Designing an antibody Fv against UPF0125 protein H6X63_06720

Our target is UPF0125 protein H6X63_06720, from Xanthomonadaceae: MTSCASPTIRTPEVRVEVVLAFPRTHHSVQVELRDGARVADAIAACGLPLQAVACYAVFGERVTATTALRDGDRVELLRPLQVDPKDARRLRAARRR

Our starting antibody, numbered sequentially along each chain, is: VH: QVQLVQSGAEVKKPGASVKVSCKAFGYTSPFYQMHWVRQAPGQGLEWVGWIVINGAITKYAQKFQGRVTMTRDTSISTAYMELSRLRSDDTAVYYCARLDIENLSEGRYVWGQGTMVTVSS VL: DIQMTQSPSSVSASVGDRVTIACRASQDIEEFLNWYQQRPGKAPQLLIYAADNLASGVPSRFSGSGSGTDFTLTINSLQPEDFATYYCQQYNIEPYTFGGGTKLEIK

The predicted pose of the binder on its target:
């Protein structure tokens, strides 16, 4: 009987896409994670700018930081406003007048 | 409230290594980035890199690649930054700064008090 | 690497004054800019994130504006506790580079 264990046992991987979406632009990155990874693991490792993110979704459905990820999931980082930041700032400036 | 306490000041000779620790006290989530930022005396701030504590994924600024290693020991809630082959221009205060992923809506870093590393011959 | 240029390098002002500090990026960083306050002997503290959002607990006399490459921090009705050095930082593309700082001195 031959042992199936090799000296290098490959840890199962979960590959997900993390997207920071704006109304007219988006940023995305692929992240490889260990089996059992959660939304927070993908967010922490993605390298996208995080300080403007209000909530997150997987395939359009709101999730929490502890939600388990499956291979092929698409994690969306969502802003408080759904308006382009440049447009929102322009609108705020106009209202002050 | 999370508080970060860093190891004490270090004096090193050129060519040596230094390992700075950053221990978290209070409630801590396993989902955070630990950033390291340094500040030479009288100078501005410089980003060194980050480590994801839960997955041990790291990113380093190119100028530190090959000389810096960031690690963690989750059993004692401690992150480390080791800088090797020290030279005099590595003299700086080294800060750890934690970004807690579970509470991104505020996007606020928690900062350690800083660790002075002096490299002199 | 993205160069962040702050101006002025220092400014003196009186309590009650309005102060503006500029930060310019060498390339488009969208809105991904932080402003920090650093008091002598202390770690930096976040004031503004994503160019114009006040961090929790920051007084409303602080405001930020700009996008792309040109950004401004404004302090209205300057208070004695606002004596500090101010840094911008881009966080669009690693390494997350900082500006050179602006030292604010209260007359």
């Amino acid at each position: 009987m031959t042992s199936c264990a090799s000296p290098t046992i490959r840890t199962p991987e979960v590959r997900v896409e993390v997207v920071l979406a704006f109304p007219r632009t988006h940023h995305s990155v692929q992240v490889e994670l260990r089996d059992g990874a959660r939304v927070a693991d993908a967010i922490a490792a993605c390298g996208l700018p995080l300080q403007a993110v209000a909530c997150y979704a997987v395939f359009g459905e709101r999730v929490t930081a502890t939600t388990a990820l499956r291979d092929g999931d698409r994690v969306e980082l969502l802003r408080p406003l759904q308006v382009d930041p440049k447009d929102a700032r322009r609108l705020r400036a106009a209202r002050r007048r | 409230q999370v508080q970060l306490v860093q190891s004490g000041a270090e004096v090193k000779k050129p060519g040596a290594s230094v390992k700075v620790s950053c221990k978290a006290f209070g409630y801590t989530s396993p989902f955070y980035q630990m950033h390291w930022v340094r500040q030479a005396p009288g100078q501005g701030l410089e980003w060194v890199g980050w480590i994801v504590i839960n997955g041990a994924i790291t990113k380093y600024a190119q100028k530190f690649q090959g000389r810096v290693t960031m690690t963690r020991d989750t059993s004692i809630s401690t992150a480390y930054m080791e800088l090797s082959r020290l030279r005099s221009d590595d003299t700086a205060v080294y800060y750890c700064a934690r970004l807690d992923i579970e509470n991104l809506s505020e996007g606020r870093y928690v900062w350690g008090q800083g660790t002075m590393v002096t490299v002199s011959s | 690497d993205i160069q962040m240029t702050q101006s002025p390098s220092s400014v003196s002002a009186s309590v009650g004054d309005r102060v503006t500090i500029a930060c310019r990026a060498s390339q488009d960083i969208e809105e991904f800019l932080n402003w920090y306050q650093q008091r002598p002997g202390k770690a930096p503290q976040l004031l503004i994130y994503a160019a114009d959002n006040l961090a929790s607990g920051v007084p409303s006399r602080f405001s930020g504006s700009g996008s792309g490459t040109d950004f401004t921090l404004t302090i209205n009705s300057l208070q004695p506790e606002d004596f500090a050095t101010y840094y911008c930082q881009q966080y669009n593309i690693e390494p997350y580079t900082f500006g050179g700082g602006t030292k604010l001195e209260i007359k």

Every structure and binding outcome here is computed rather than measured.

We begin with tyrosine in place of heavy-chain Phe31, which rests against target Arg38, Ala40 and Thr66. Predicted binding resembles that of the starting design, so we keep phenylalanine. Tyrosine holds only Ala40, a loss perhaps offset by heavy-chain Ile57 reaching target Ala45.

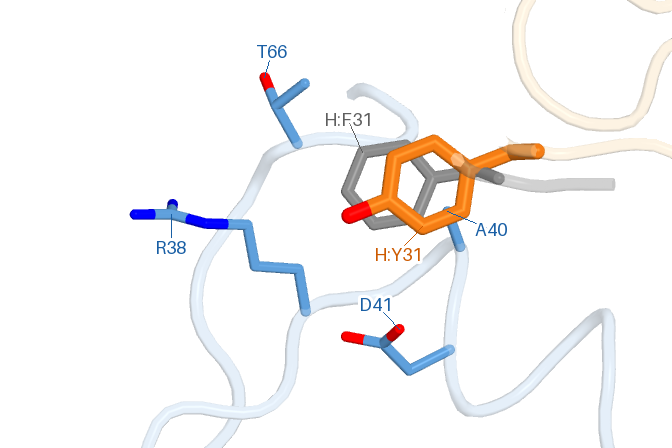
Tyrosine (orange) in place of heavy-chain Phe31 (gray), with target Arg38, Ala40, Asp41 and Thr66 (blue). Throughout, dashed lines are the polar contacts of just the one model drawn; a bond that most other predictions lack is treated as absent in the text.

Next is aspartate in place of light-chain Glu31, which touches target Phe22 and forms a salt bridge with Arg79. Our screen predicts stronger binding, and we carry it forward. The shorter acid leaves Phe22 but keeps the bridge, and heavy-chain Leu104 gains a backbone hydrogen bond with target Ala52, suggesting a better overall fit.

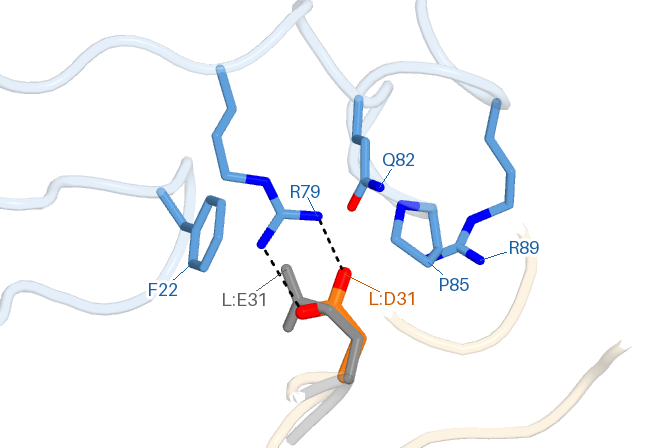
Aspartate in place of light-chain Glu31, with target Phe22 and Arg79.

Now consider glutamate in place of heavy-chain Ser105, which bonds backbone to backbone with target Val53 and touches Ala54. This variant is expected to fall short of the best design so far. It yields no reliable pose, so the cause is unclear.

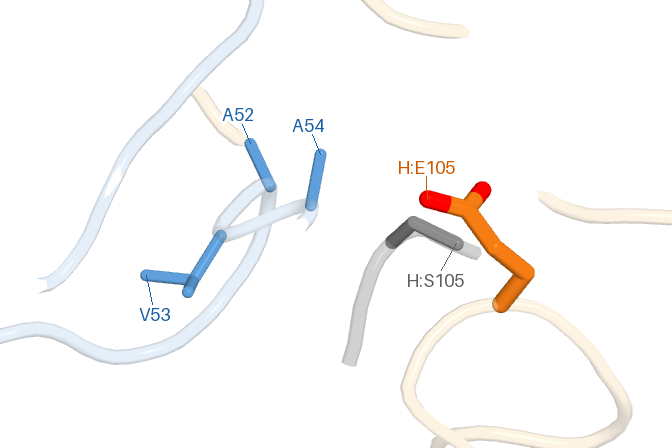
Glutamate in place of heavy-chain Ser105, overlaid on the earlier pose with target Ala52, Val53 and Ala54.

We turn to glycine in place of light-chain Asn92, which grazes target His27 and Pro49. The computed call is improved binding, and glycine stays. It only brushes Pro49, so contacts don't explain the gain, though backbone flexibility might.

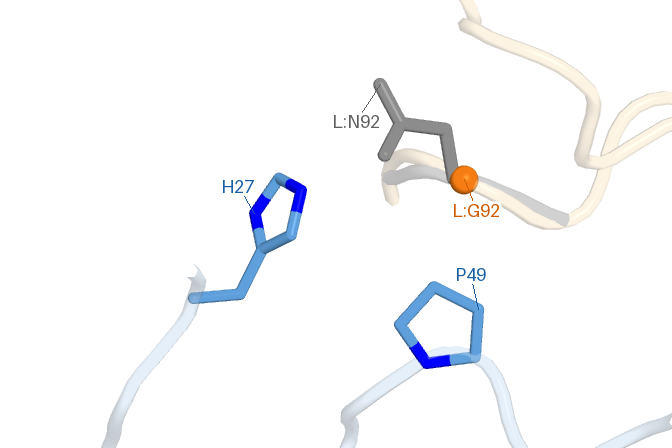
Glycine in place of light-chain Asn92, with target His27 and Pro49.

The next variant has glutamine in place of heavy-chain Leu99, leucine in place of light-chain Glu30 and aspartate in place of light-chain Phe32. Leu99 grazes target Leu50 and Gln51, Glu30 hydrogen-bonds to target Thr25 and His27, and Phe32 covers target Leu20, Phe22, His27 and Pro49. The prediction marks this as strongly affinity-lowering, with no dependable pose. Putting a charge against that largely hydrophobic patch is one plausible cause.

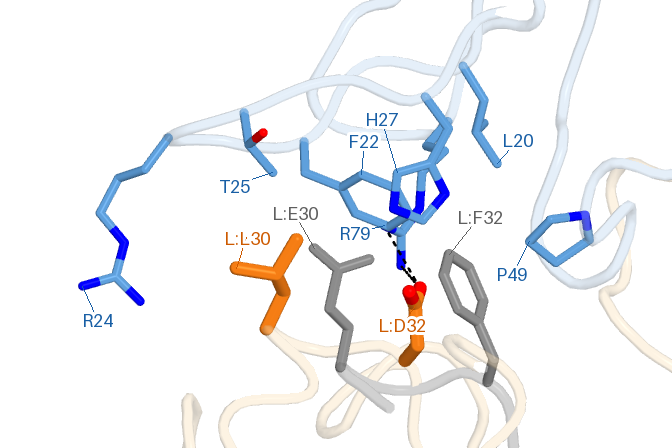
Aspartate and leucine in place of light-chain Phe32 and Glu30, with target Leu20, Phe22, His27 and Pro49.

With light-chain Gly92 now present, we revisit glutamate in place of heavy-chain Ser105, beside target Val53 and Ala54. Modelled binding trails that of the best design so far. The glutamate finds no lasting contact, and heavy-chain Gln33 loses its hydrogen bond to target Ala44. In this background, the loop may seat less well.

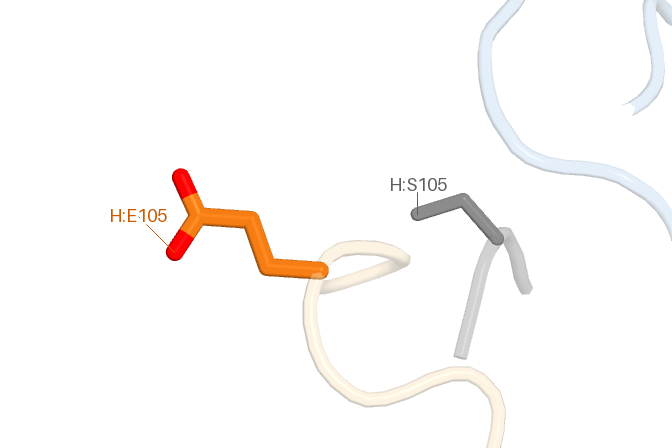
Glutamate in place of heavy-chain Ser105, with the earlier antibody overlaid on the new pose.

Next come isoleucine in place of heavy-chain Pro30, alanine in place of heavy-chain Val52 and glutamate in place of light-chain Asp31. Pro30 has no stable contact, Val52 touches target Ala44 and Ala45, and Asp31 pairs with target Arg79. Our screen predicts weaker binding. The antibody shifts, alanine keeps only Ala44, and glutamate touches target Phe22 and pairs with Arg24 instead. A looser hold on the target's Ala44 helix may contribute.

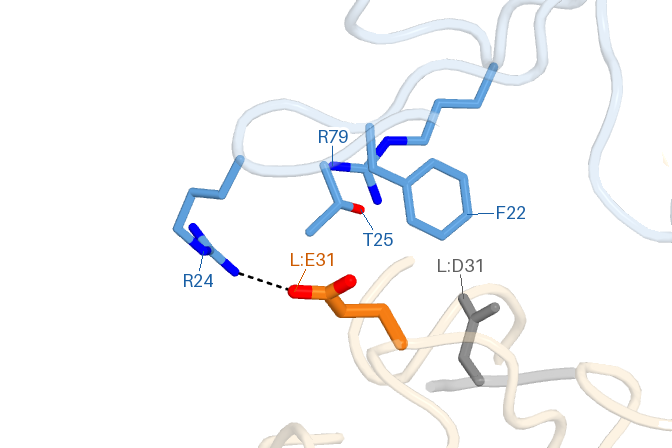
Glutamate in place of light-chain Asp31, with target Phe22, Arg24 and Arg79.

Now take tyrosine and glutamate in place of heavy-chain Phe31 and Ser105, with leucine in place of light-chain Glu30. The old residues meet the target around Ala40, Val53 and His27, respectively. This variant is expected to fall far short of the best design so far. Leucine cannot make Glu30's side-chain hydrogen bonds, but without a trustworthy pose we cannot apportion the loss.

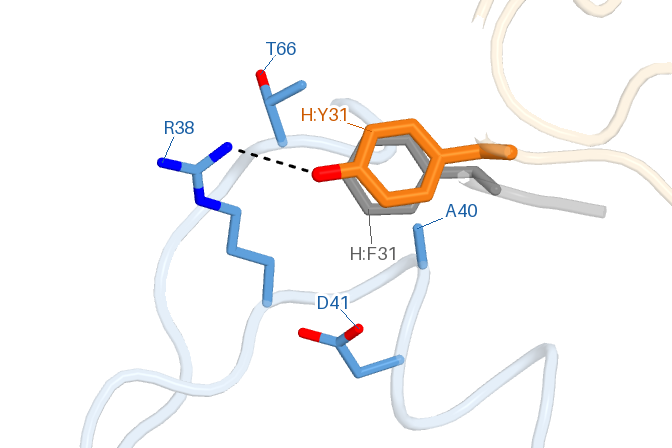
Tyrosine in place of heavy-chain Phe31, with target Arg38, Ala40 and Thr66.

Another combination puts tyrosine, phenylalanine and aspartate in place of heavy-chain Phe31, Ile53 and Glu106. Only Phe31 steadily touches the target, at Arg38, Ala40 and Thr66. The computed call is improved binding, and all three go forward. Tyrosine keeps Ala40 and Thr66 while the others still make no lasting contact, leaving the gain unexplained.

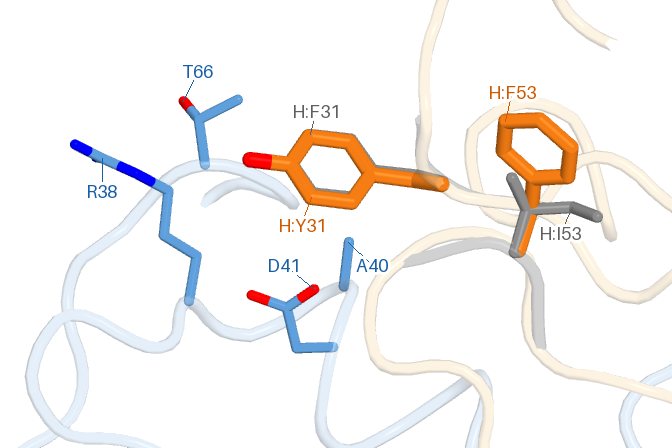
Tyrosine and phenylalanine in place of heavy-chain Phe31 and Ile53, with target Ala40 and Thr66.

What about just alanine in place of heavy-chain Val52, which lies against target Ala44 and Ala45? The prediction labels it affinity-lowering. Alanine scarcely reaches Ala44, heavy-chain Trp50 leaves Ala45, and heavy-chain Asn54 loses its hydrogen bond to target Asp41. Trimming this side chain alone seems to loosen its neighbours.

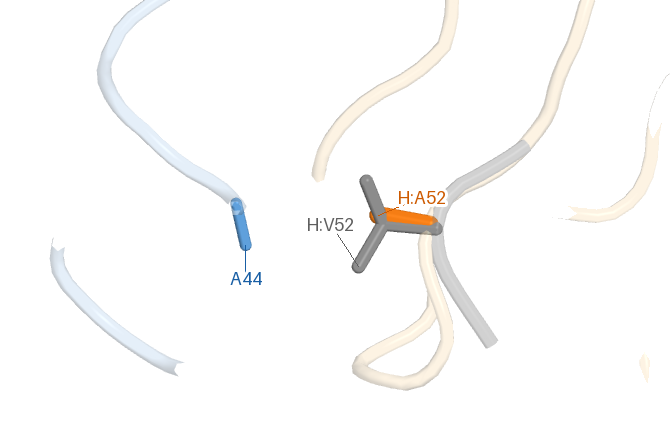
Alanine in place of heavy-chain Val52, overlaid in the new pose with target Ala44.

Next we have alanine, threonine and glutamate in place of heavy-chain Val52, Gly55 and Ser105. Val52 touches those same target alanines, Gly55 has no steady partner, and Ser105 meets target Val53 and Ala54. Predicted binding surpasses that of the best design so far, and we keep all three. Alanine touches target Ala44, threonine reaches target Asp41, and glutamate preserves serine's contacts. Two of these substitutions were unfavorable alone, so threonine may compensate, although it is never tested separately.

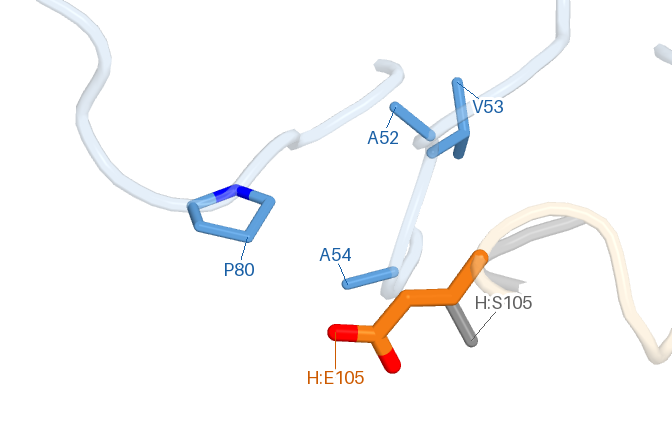
Glutamate in place of heavy-chain Ser105, with target Val53 and Ala54.

Now come serine, phenylalanine and threonine in place of light-chain Glu30, Asn34 and Asn53. Glu30 hydrogen-bonds to target Thr25 and His27, Asn34 hydrogen-bonds to target Gln51, and Asn53 has no regular contact. Our screen predicts much weaker binding. The pose moves and those bonds vanish, with serine grazing target Phe22 and phenylalanine lying against Gln51. A bulky nonpolar ring probably suits that amide poorly.

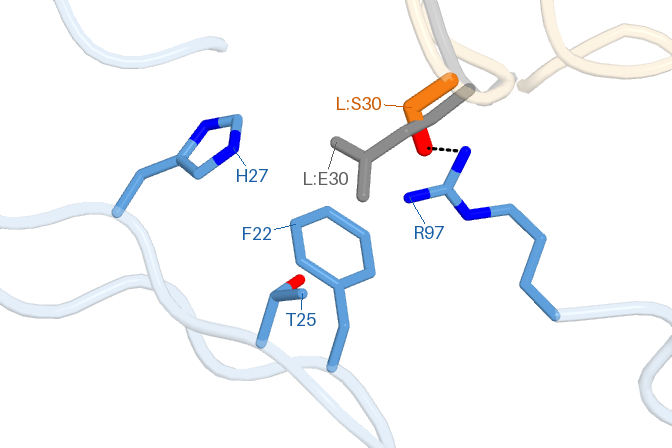
Serine in place of light-chain Glu30, with target Phe22, Thr25 and His27.

Consider tryptophan in place of heavy-chain Tyr31, which now touches target Arg38, Ala40 and Asp41. This variant is expected to roughly equal the best design so far, so tyrosine stays. Tryptophan adds target Thr66 and a hydrogen bond to Asp41, but a smaller ring apparently suffices.

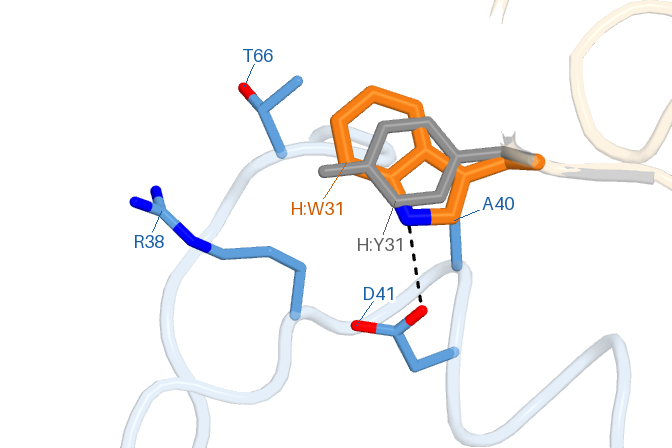
Tryptophan in place of heavy-chain Tyr31, with target Arg38, Ala40, Asp41 and Thr66.

Then comes leucine in place of light-chain Glu94, which skims target Gly47. The computed call is essentially unchanged binding, and we keep glutamate. Leucine also only skims Gly47, probably too lightly for its chemistry to matter.

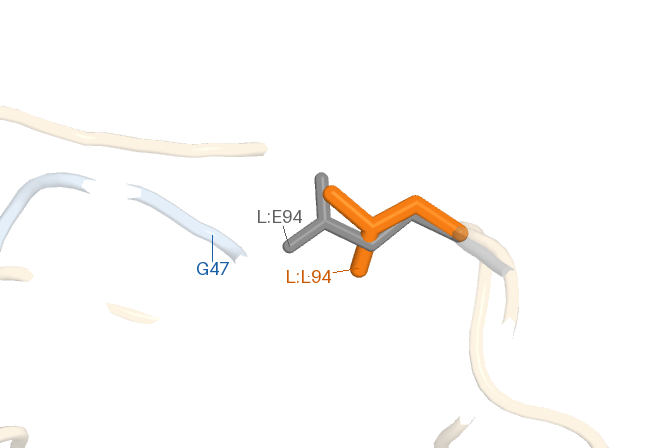
Leucine in place of light-chain Glu94, with target Gly47.

The next variant has leucine and phenylalanine in place of heavy-chain Tyr32 and Ile57, and serine in place of light-chain Asp31. Tyr32 grazes target Ala44, Ile57 touches target Ala45, and Asp31 pairs with target Arg79. It is predicted to be strongly affinity-lowering. The antibody repositions, leucine and serine lack steady contacts, and phenylalanine only brushes Ala44. The lost salt bridge and disturbed helix packing may both matter.

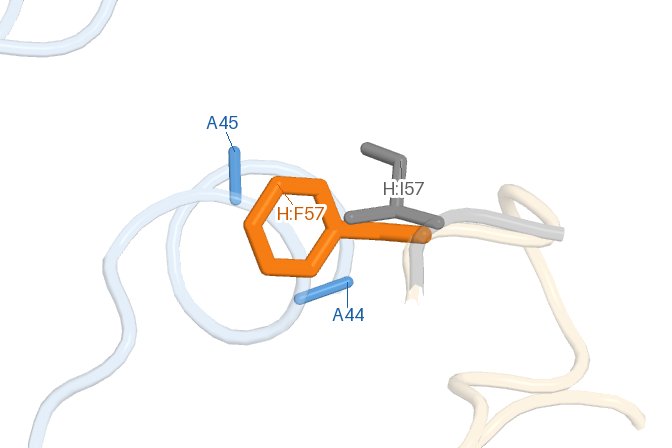
Phenylalanine in place of heavy-chain Ile57, overlaid in the new pose with target Ala44 and Ala45.

Now take phenylalanine in place of heavy-chain Trp50, with tryptophan and proline in place of light-chain Asn34 and Tyr91. Trp50 covers target Ala44 and Ala45, Asn34 bonds to target Gln51, and Tyr91 lies against target Pro49 and Gln51. Modelled binding trails far behind the best design so far. In an altered pose, phenylalanine loses the helix, tryptophan touches Gln51 without a hydrogen bond, and proline hardly reaches Pro49. Both chains seem to lose support.

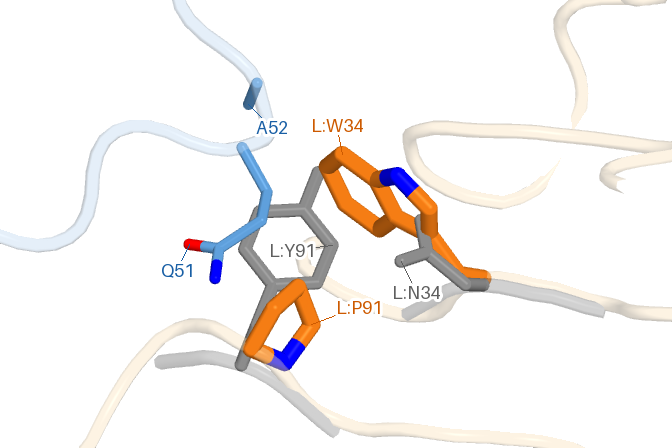
Proline and tryptophan in place of light-chain Tyr91 and Asn34, overlaid in the new pose with target Gln51 and Ala52.

Next is serine in place of both heavy-chain Asn54 and light-chain Glu30, with leucine in place of light-chain Glu94. Asn54 bonds to target Asp41, Glu30 bonds to target Thr25 and His27, and Glu94 skims target Gly47. Our screen predicts little change, so none is kept. Heavy-chain Ser54 preserves the Asp41 bond, leucine still skims Gly47, and light-chain Ser30 merely grazes target Phe22. Glu30's bonds therefore look dispensable here, pointing suspicion at light-chain Phe34 in the earlier Ser30 variant.

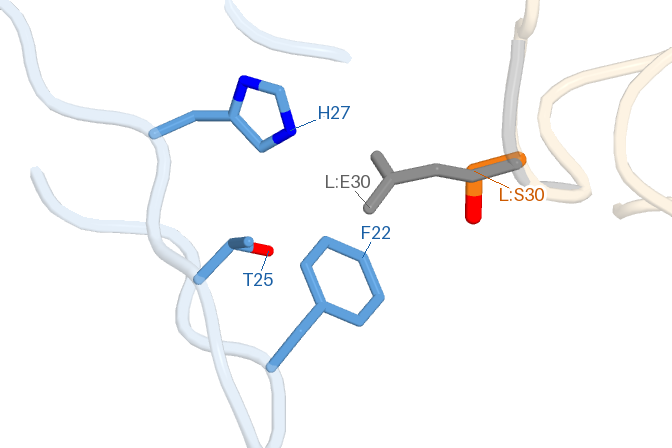
Serine in place of light-chain Glu30, with target Phe22, Thr25 and His27.

We turn to asparagine in place of heavy-chain Tyr109, with threonine and aspartate in place of light-chain Asp31 and Asn34. Tyr109 brushes target Gln51, Asn34 bonds to it, and Asp31 pairs with target Arg79. This variant is expected to fall far short of the best design so far. The pose shifts, asparagine loses contact and threonine only grazes target Phe22, though aspartate still bonds to Gln51. The missing salt bridge is again a suspect, as is the new charge beside Gln51.

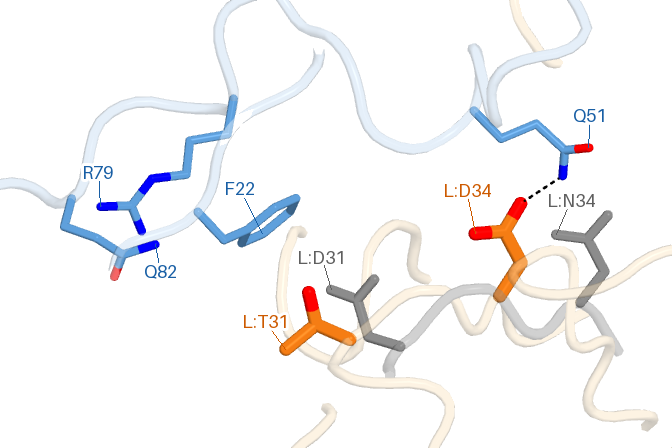
Threonine and aspartate in place of light-chain Asp31 and Asn34, with target Phe22, Gln51 and Arg79.

The best design overall carries light-chain Asp31 and Gly92, with heavy-chain Tyr31, Ala52, Phe53, Thr55, Glu105 and Asp106. It is predicted to bind far better than the start, through a confidently modelled interface. Its sequence is: VH: QVQLVQSGAEVKKPGASVKVSCKAFGYTSPYYQMHWVRQAPGQGLEWVGWIAFNTAITKYAQKFQGRVTMTRDTSISTAYMELSRLRSDDTAVYYCARLDIENLEDGRYVWGQGTMVTVSS VL: DIQMTQSPSSVSASVGDRVTIACRASQDIEDFLNWYQQRPGKAPQLLIYAADNLASGVPSRFSGSGSGTDFTLTINSLQPEDFATYYCQQYGIEPYTFGGGTKLEIK

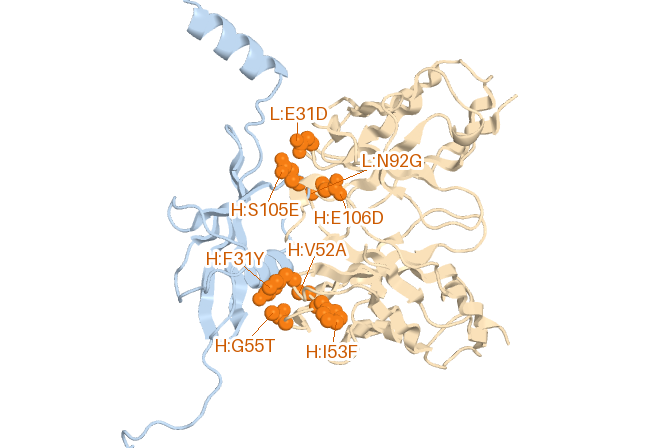
The final complex, with the target pale blue, the antibody pale orange and substituted side chains as orange spheres.

So what does this target want? Around its helix from Ala40 to Ala45, the predictions favor an aromatic ring at heavy-chain position 31, hydrophobic packing from heavy-chain Trp50, Ile57 and Ile101, and hydrogen bonds from heavy-chain Gln33 and a small polar residue at 54. Along target Gln51 to Val53, they favor backbone hydrogen bonds from heavy-chain residues 104, 105 and 107.

From the light chain, they favor an acid at 31, preferably aspartate, for target Arg79, and Phe32 over target Leu20, Phe22 and Pro49. They also favor light-chain Asn34 and Tyr91 around target Gln51, with glycine at light-chain position 92.

They argue against a neutral residue at light-chain 31, charge at 32 or bulk at 34, though that evidence comes only from combined substitutions. Heavy-chain Ala52 and Glu105 are favored together with Thr55, and disfavored when either is introduced alone.